Side-chain changes in a nanobody modelled against primosomal replication protein N

The target is primosomal replication protein N from a Burkholderiales bacterium, possibly a single domain of it: MNRMSMSGKLIGADALRHTPAGVPLVNRRLRHVSDQMEAGVARRVECEIEVIALADQAMRLSTVADGESVRLSGFLANRSRASSHIVLHVNAIDTE

The starting binder is a 112-residue nanobody (VHH): EVQLVESGGGLVQAGGSLRLSCVASGIGANLNFAAWYRQPPGNERDWVATIYGGRTAYADSVKGRFTVSRDNAKNTLYLQMNSLEPEDTATYYCWDNNRKIWGQGTLVTVSS

Residues are numbered sequentially along each chain, not by an antibody scheme. Nothing here is measured in a laboratory; every structure and every effect is a computational prediction.

The site centres on a helical stretch of the target that carries Asp56, Met59, Arg60, Ser62 and Thr63. From the binder's CDR1, Phe33 lies against target Met59 and Arg60. In CDR2, Tyr52 packs and hydrogen bonds with target Arg60, Ala57 rests on target Ser62 and Thr63, and Arg55 reaches across target Thr63 and Thr95 to form a salt bridge with Glu68 on a target strand. In CDR3, Asn97 and Lys100 both engage target Asp56. The framework residues Tyr37 and Trp47 meet target His18, and Trp47 also touches target Leu16.

Each mutant is made from the best design so far, called the current lead, and is compared with it. All changes are in the binder.

1. Ala57Leu in CDR2, with Asn97His and Asn98Glu in CDR3, ranks far worse than the starting design. The mutant has no reliable modelled pose. The changes enlarge the side chain facing target Ser62 and Thr63, replace a hydrogen-bond partner of target Asp56 and add a negative charge at a position without steady contacts. This mutant cannot separate their effects.

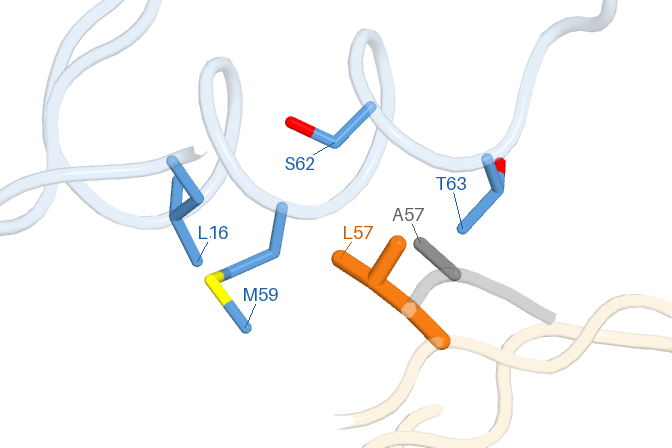
Ala57Leu beside target Leu16, Met59, Ser62 and Thr63, with the old side chain in gray, the new one in orange and target residues in blue, as in all the close-ups. Throughout, dashed lines are the polar contacts of just the one model drawn; a bond that most other predictions lack is treated as absent in the text.

2. Asn97His alone scores far below the current lead. Asparagine donates a hydrogen bond to target Asp56, whereas the histidine mutant cannot be placed with confidence. Histidine is also a donor, so the inference is that its ring, with a different reach and shape, suits this particular arrangement of the interface poorly.

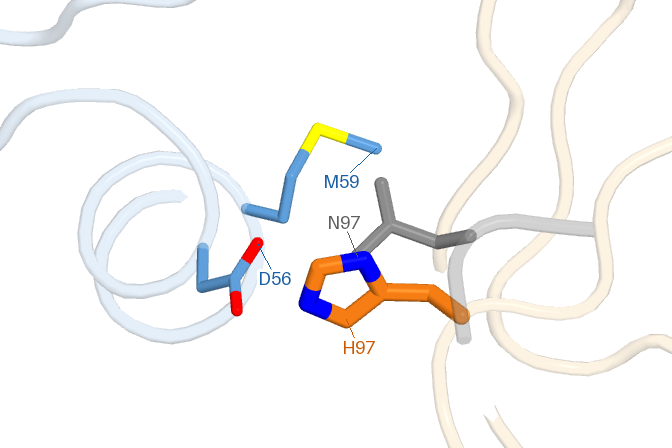
Asn97His with target Asp56 and Met59.

3. Ala57Leu by itself also ranks far worse. The alanine methyl group sits against target Ser62 and Thr63, and with leucine the binding geometry becomes uncertain. A branched side chain may be hard to accommodate there while the rest of the binder stays as it is.

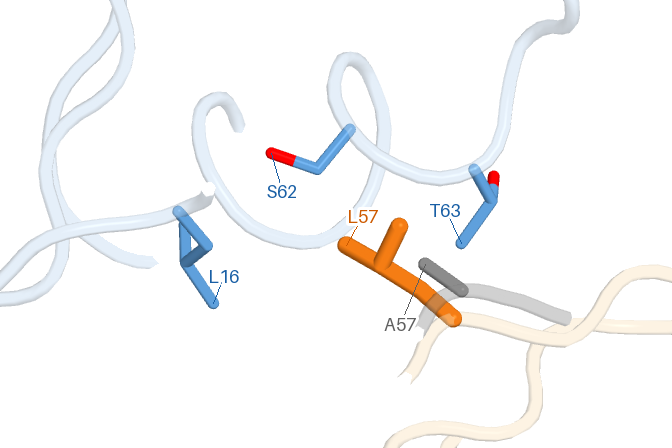
Ala57Leu with target Leu16, Ser62 and Thr63.

4. With Arg55Tyr in CDR2, the design falls far below the current lead. Arginine does several jobs, packing along target Thr63 and Thr95, hydrogen bonding to the latter and pairing with target Glu68. Tyrosine offers surface and a hydroxyl but no positive charge, which plausibly explains why no convincing complex is predicted.

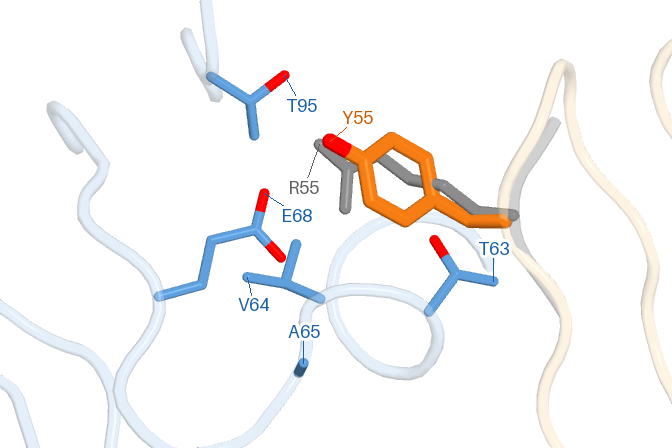
Arg55Tyr, overlaid on the earlier design's pose, with target Thr63, Val64, Glu68 and Thr95.

5. Reversing the charge with Arg55Glu gives a mutant that ranks far worse. A carboxylate in the place of arginine cannot form the salt bridge and would be expected to repel target Glu68. The mutant finds no dependable pose. Since neutral tyrosine also fares badly, losing the arginine may be enough without any repulsion.

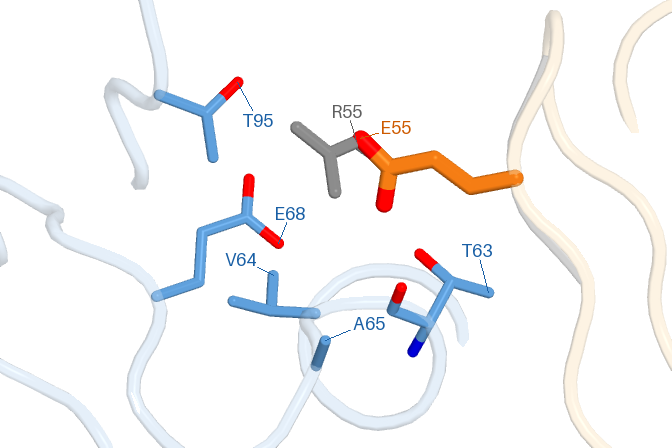
Arg55Glu, superposed on the earlier design's pose, near target Thr63, Val64, Glu68 and Thr95.

6. Three CDR2 changes, Tyr52Leu, Arg55Asn and Ala57Leu, together score far below the current lead. Leucine 52 cannot supply tyrosine's hydrogen bond to target Arg60, and asparagine is short and uncharged where arginine paired with target Glu68. The pose is unresolved, and because Ala57Leu is already damaging alone, little can be concluded about the other two.

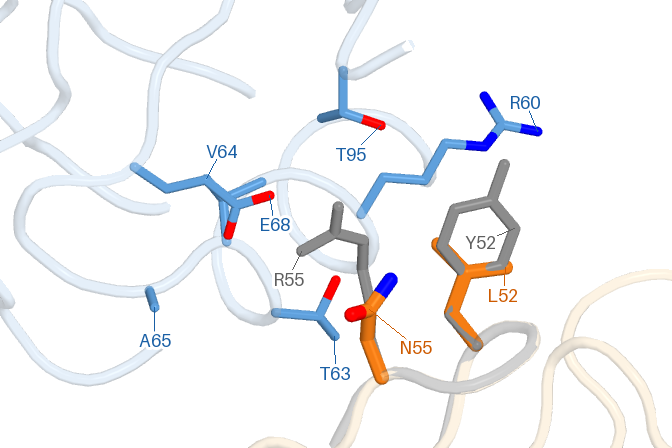
Arg55Asn and Tyr52Leu, overlaid on the earlier design's pose, with target Arg60, Thr63, Glu68 and Thr95.

7. The mutant combining Tyr52His and Arg55Gly in CDR2 with Lys100Ser in CDR3 ranks far worse. It gives up the salt bridges to target Glu68 and Asp56 and shrinks the ring facing target Arg60. No trustworthy placement results. The loss of both charge pairs is a likely contributor, although none of these changes is tested alone.

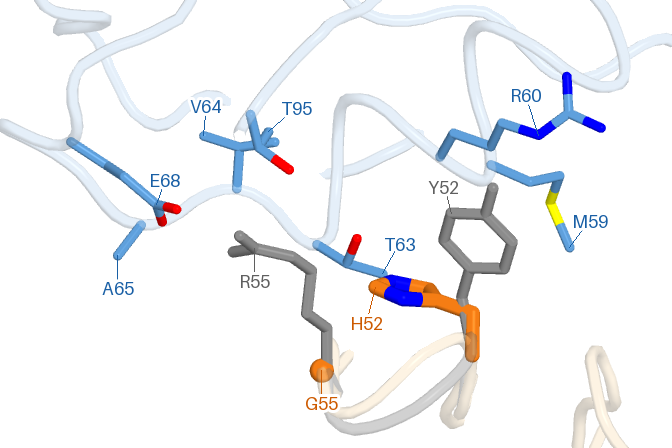
Tyr52His and Arg55Gly, set on the earlier design's pose, with target Met59, Arg60, Thr63 and Glu68.

8. Phe33Tyr in CDR1, together with Arg55Ile and Ala57Arg in CDR2, scores far below the current lead. A hydroxyl is added to the ring on target Met59 and Arg60, the partner of target Glu68 becomes nonpolar, and a long cation replaces the methyl group beside target Ser62. The new arginine evidently does not rescue the interface, which is left undefined.

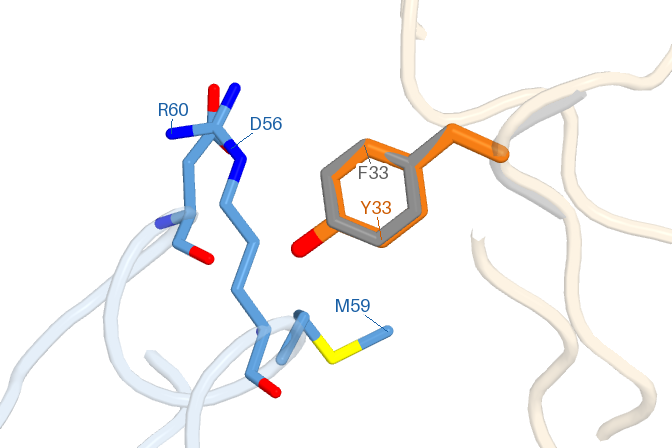
Phe33Tyr, overlaid on the earlier design's pose, with target Asp56, Met59 and Arg60.

9. Asn98Glu in CDR3 ranks about level with the current lead and is not carried forward. Neither side chain makes a steady contact with the target, which probably explains why the added charge is tolerated. The loss in mutant 1 is therefore better explained by its other two changes.

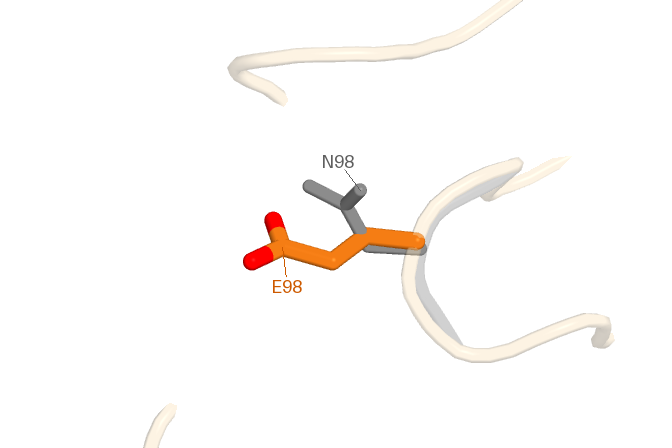
Asn98Glu, with no target residue near enough to be drawn.

10. Phe33Asn in CDR1 puts the design far below the current lead. Phenylalanine lays a broad nonpolar face against target Met59 and Arg60, whose side chains both offer hydrocarbon surface. A small polar amide presumably cannot cover that patch, and the mutant lacks a credible pose.

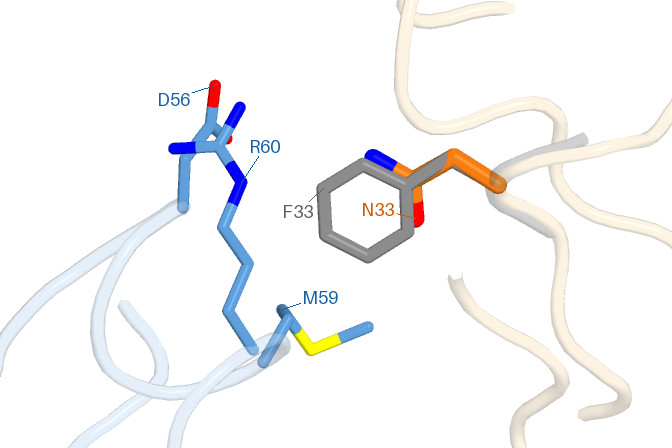
Phe33Asn, superposed on the earlier design's pose, with target Asp56, Met59 and Arg60.

11. Phe33Trp, at the same position, ranks far worse. The side chain remains aromatic, yet the packing on target Met59 and Arg60 gives way to an uncertain complex. Taken with the asparagine result, this suggests that the position depends on size and shape as well as nonpolar character, and that the double ring fits poorly.

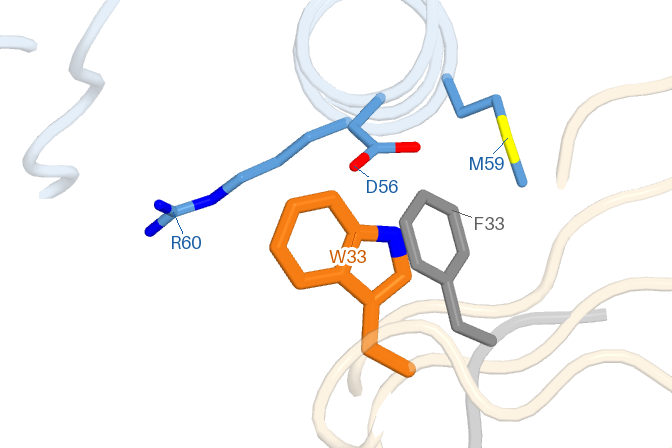
Phe33Trp with target Asp56, Met59 and Arg60.

12. For Tyr52Gly in CDR2, the mutant scores far below the current lead. Glycine removes both the ring that packs on target Arg60 and the hydrogen bond to it, and may also loosen the loop. With no settled pose, it is unclear which loss matters most, but the position appears to need a substantial side chain.

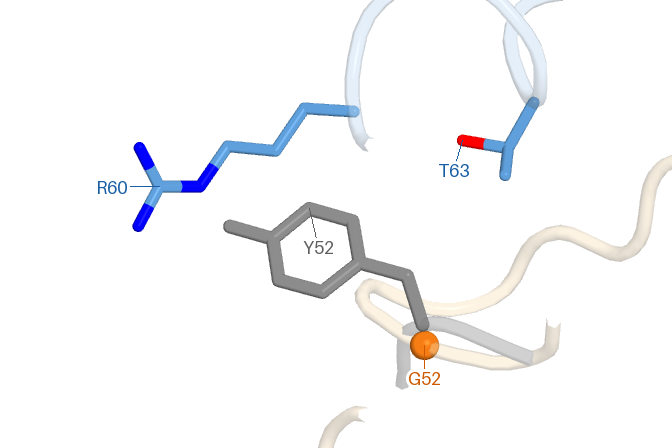
Tyr52Gly, overlaid on the earlier design's pose, with target Arg60 and Thr63.

13. Asn97Arg in CDR3 ranks far worse. In principle arginine could turn the hydrogen bond with target Asp56 into a salt bridge, but no reliable complex emerges. Binder Lys100 already pairs with that aspartate and target Arg60 is close by, so another positive charge may be unwelcome.

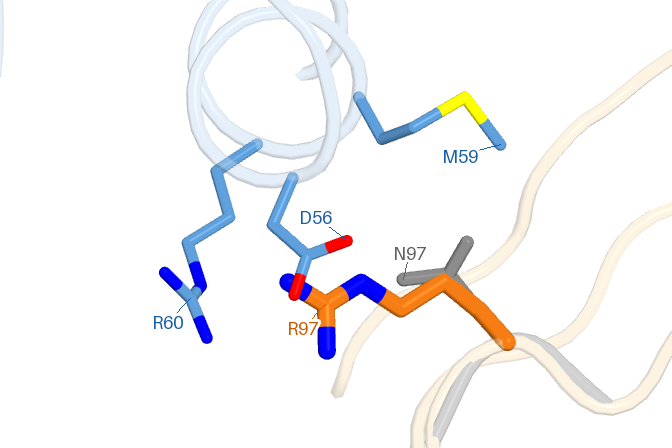
Asn97Arg, set on the earlier design's pose, with target Asp56, Met59 and Arg60.

14. Thr50Asn, Tyr52Arg and Arg55Lys, all in CDR2, jointly score far below the current lead. Binder Thr50 only grazes target Met59 and Thr63. Arginine at 52 would confront the like charge of target Arg60, while lysine at 55 keeps the charge for target Glu68 but lacks arginine's flat, multi-donor tip. The placement is doubtful, and no one change can be blamed.

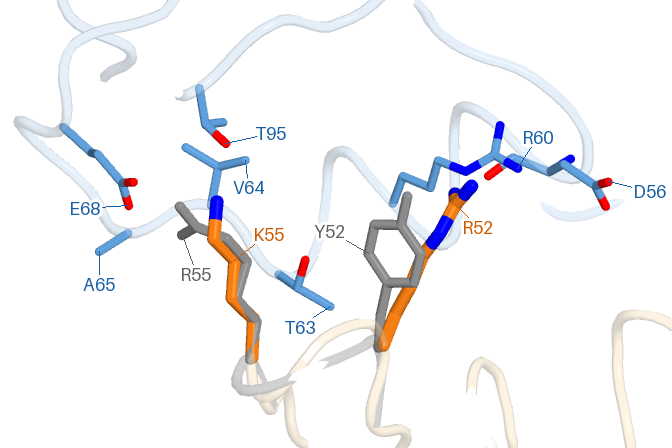
Tyr52Arg and Arg55Lys, overlaid on the earlier design's pose, with target Asp56, Arg60, Glu68 and Thr95.

15. Tyr52Trp and Ala57Leu in CDR2, with Asn97His in CDR3, rank better than the starting design, and this mutant becomes the current lead. Binder Trp52 gives up the hydrogen bond to target Arg60 but still packs against it, and extends to target Ile93 on a strand and Thr95 in a loop. Binder Leu57 touches target Ser62 but not Thr63, and binder His97 keeps the hydrogen bond to target Asp56.

The rest of the interface shifts as well. Binder Phe33 gains contact with target Asp56, Trp47 with target Met59 and Arg55 with target Val64, while the framework's Tyr37 and Trp47 let go of target His18. Both Ala57Leu and Asn97His are very damaging alone, so their effect depends on context. One reading is that the larger ring at 52 favors a reseated pose that accommodates them. Tyr52Trp is never tested alone, however, and the gain belongs to the combination.

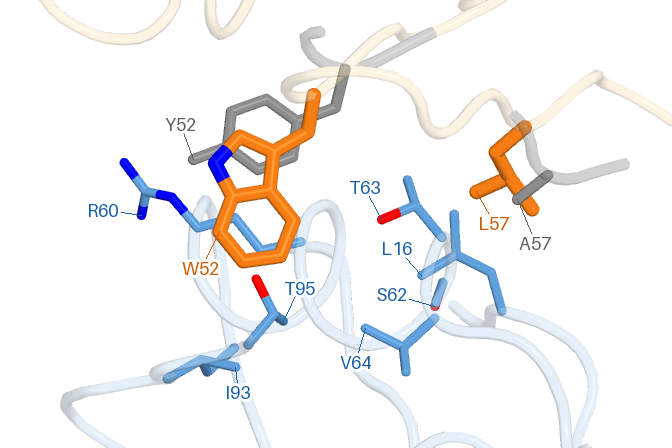
Tyr52Trp and Ala57Leu with target Arg60, Ser62, Thr63, Ile93 and Thr95.

16. On this new background, the CDR2 changes Thr50Lys, Arg55Met and Leu57Phe rank far worse. Methionine might imitate arginine's packing on target Thr63, Val64 and Thr95, but cannot pair with target Glu68. A long cation also arrives near target Met59, and a rigid ring beside target Ser62. Any of these could account for the absence of a well-defined pose.

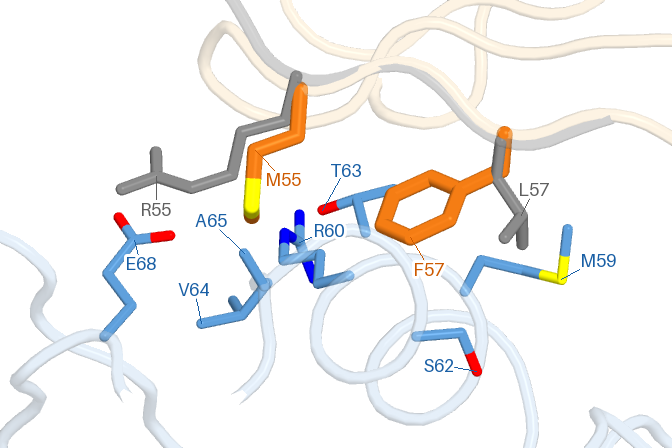
Arg55Met and Leu57Phe, overlaid on the earlier design's pose, with target Ser62, Thr63, Val64 and Glu68.

17. His97Tyr in CDR3 scores above the current lead and takes its place. The hydrogen bond from histidine to target Asp56 is exchanged for packing on both Asp56 and Met59 of the target helix. As this is the only change, the gain can be assigned to it. Broader coverage of the helix seems to be worth more here than the hydrogen bond, perhaps because binder Lys100 still gives the aspartate a charged partner.

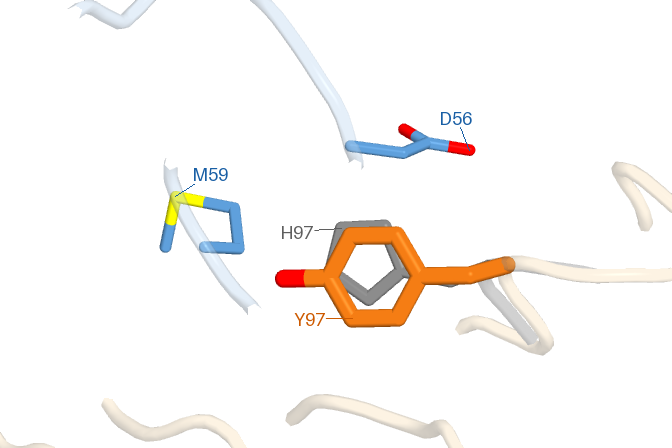
His97Tyr with target Asp56 and Met59.

18. Phe33Ser in CDR1, with Arg55Glu and Thr56Ile in CDR2, scores far below the current lead. Serine removes the ring spanning target Asp56, Met59 and Arg60, and glutamate again opposes target Glu68. Binder Thr56 makes only a glancing contact with target Thr63. The mutant has no secure pose, and the earlier single changes point to positions 33 and 55 as the likelier causes.

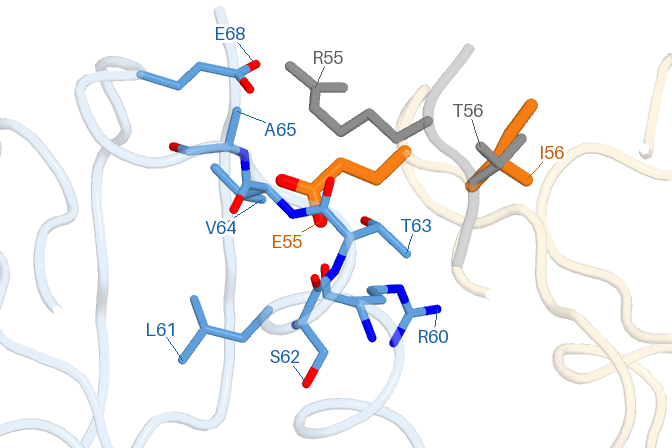
Arg55Glu and Thr56Ile, superposed on the earlier design's pose, with target Arg60, Thr63, Val64 and Glu68.

The best design overall is mutant 17, which carries Tyr52Trp, Ala57Leu and Asn97Tyr relative to the start. It ranks far better than the starting nanobody, and its interface is predicted with confidence. Its sequence is: EVQLVESGGGLVQAGGSLRLSCVASGIGANLNFAAWYRQPPGNERDWVATIWGGRTLYADSVKGRFTVSRDNAKNTLYLQMNSLEPEDTATYYCWDYNRKIWGQGTLVTVSS

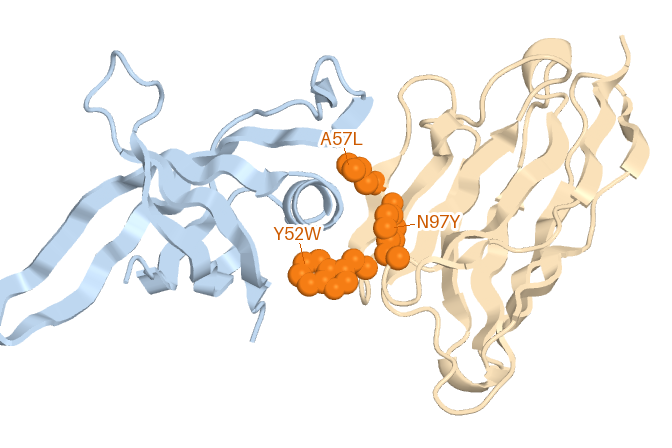
The whole final complex, with the target in pale blue, the binder in pale orange and the side chains that differ from the start as orange spheres.

For this target, the predictions favor aromatic side chains over the helix, with a salt bridge on either side. On the binder, position 33 favors phenylalanine against target Asp56, Met59 and Arg60. Position 97 does best with tyrosine on target Asp56 and Met59. A large ring suits position 52, where tryptophan spans target Arg60, Ile93 and Thr95. Position 55 favors arginine, which lies along target Thr63, Val64 and Thr95 and pairs with target Glu68. Binder Lys100 provides the other salt bridge, to target Asp56, although its contribution is never isolated.

Around this core, binder Trp47 covers target Leu16 and Met59, and binder Thr50 also packs on target Met59. Leucine at 57 rests on target Ser62, but succeeds only in designs that also carry Trp52. Binder Asn98, indifferent to glutamate on the starting background, hydrogen bonds to target Arg60 in the final model, so that tolerance may not carry over.

The predictions disfavor a neutral or acidic residue at 55, a small polar residue or tryptophan at 33, glycine at 52 and, at least on the starting background, arginine at 97. They do not require every hydrogen bond to be preserved, since both gains trade such bonds for wider packing. Changes at 52, 57 and 97 are best judged together, because a side chain that ranks poorly alone can belong to a better design once its neighbours change.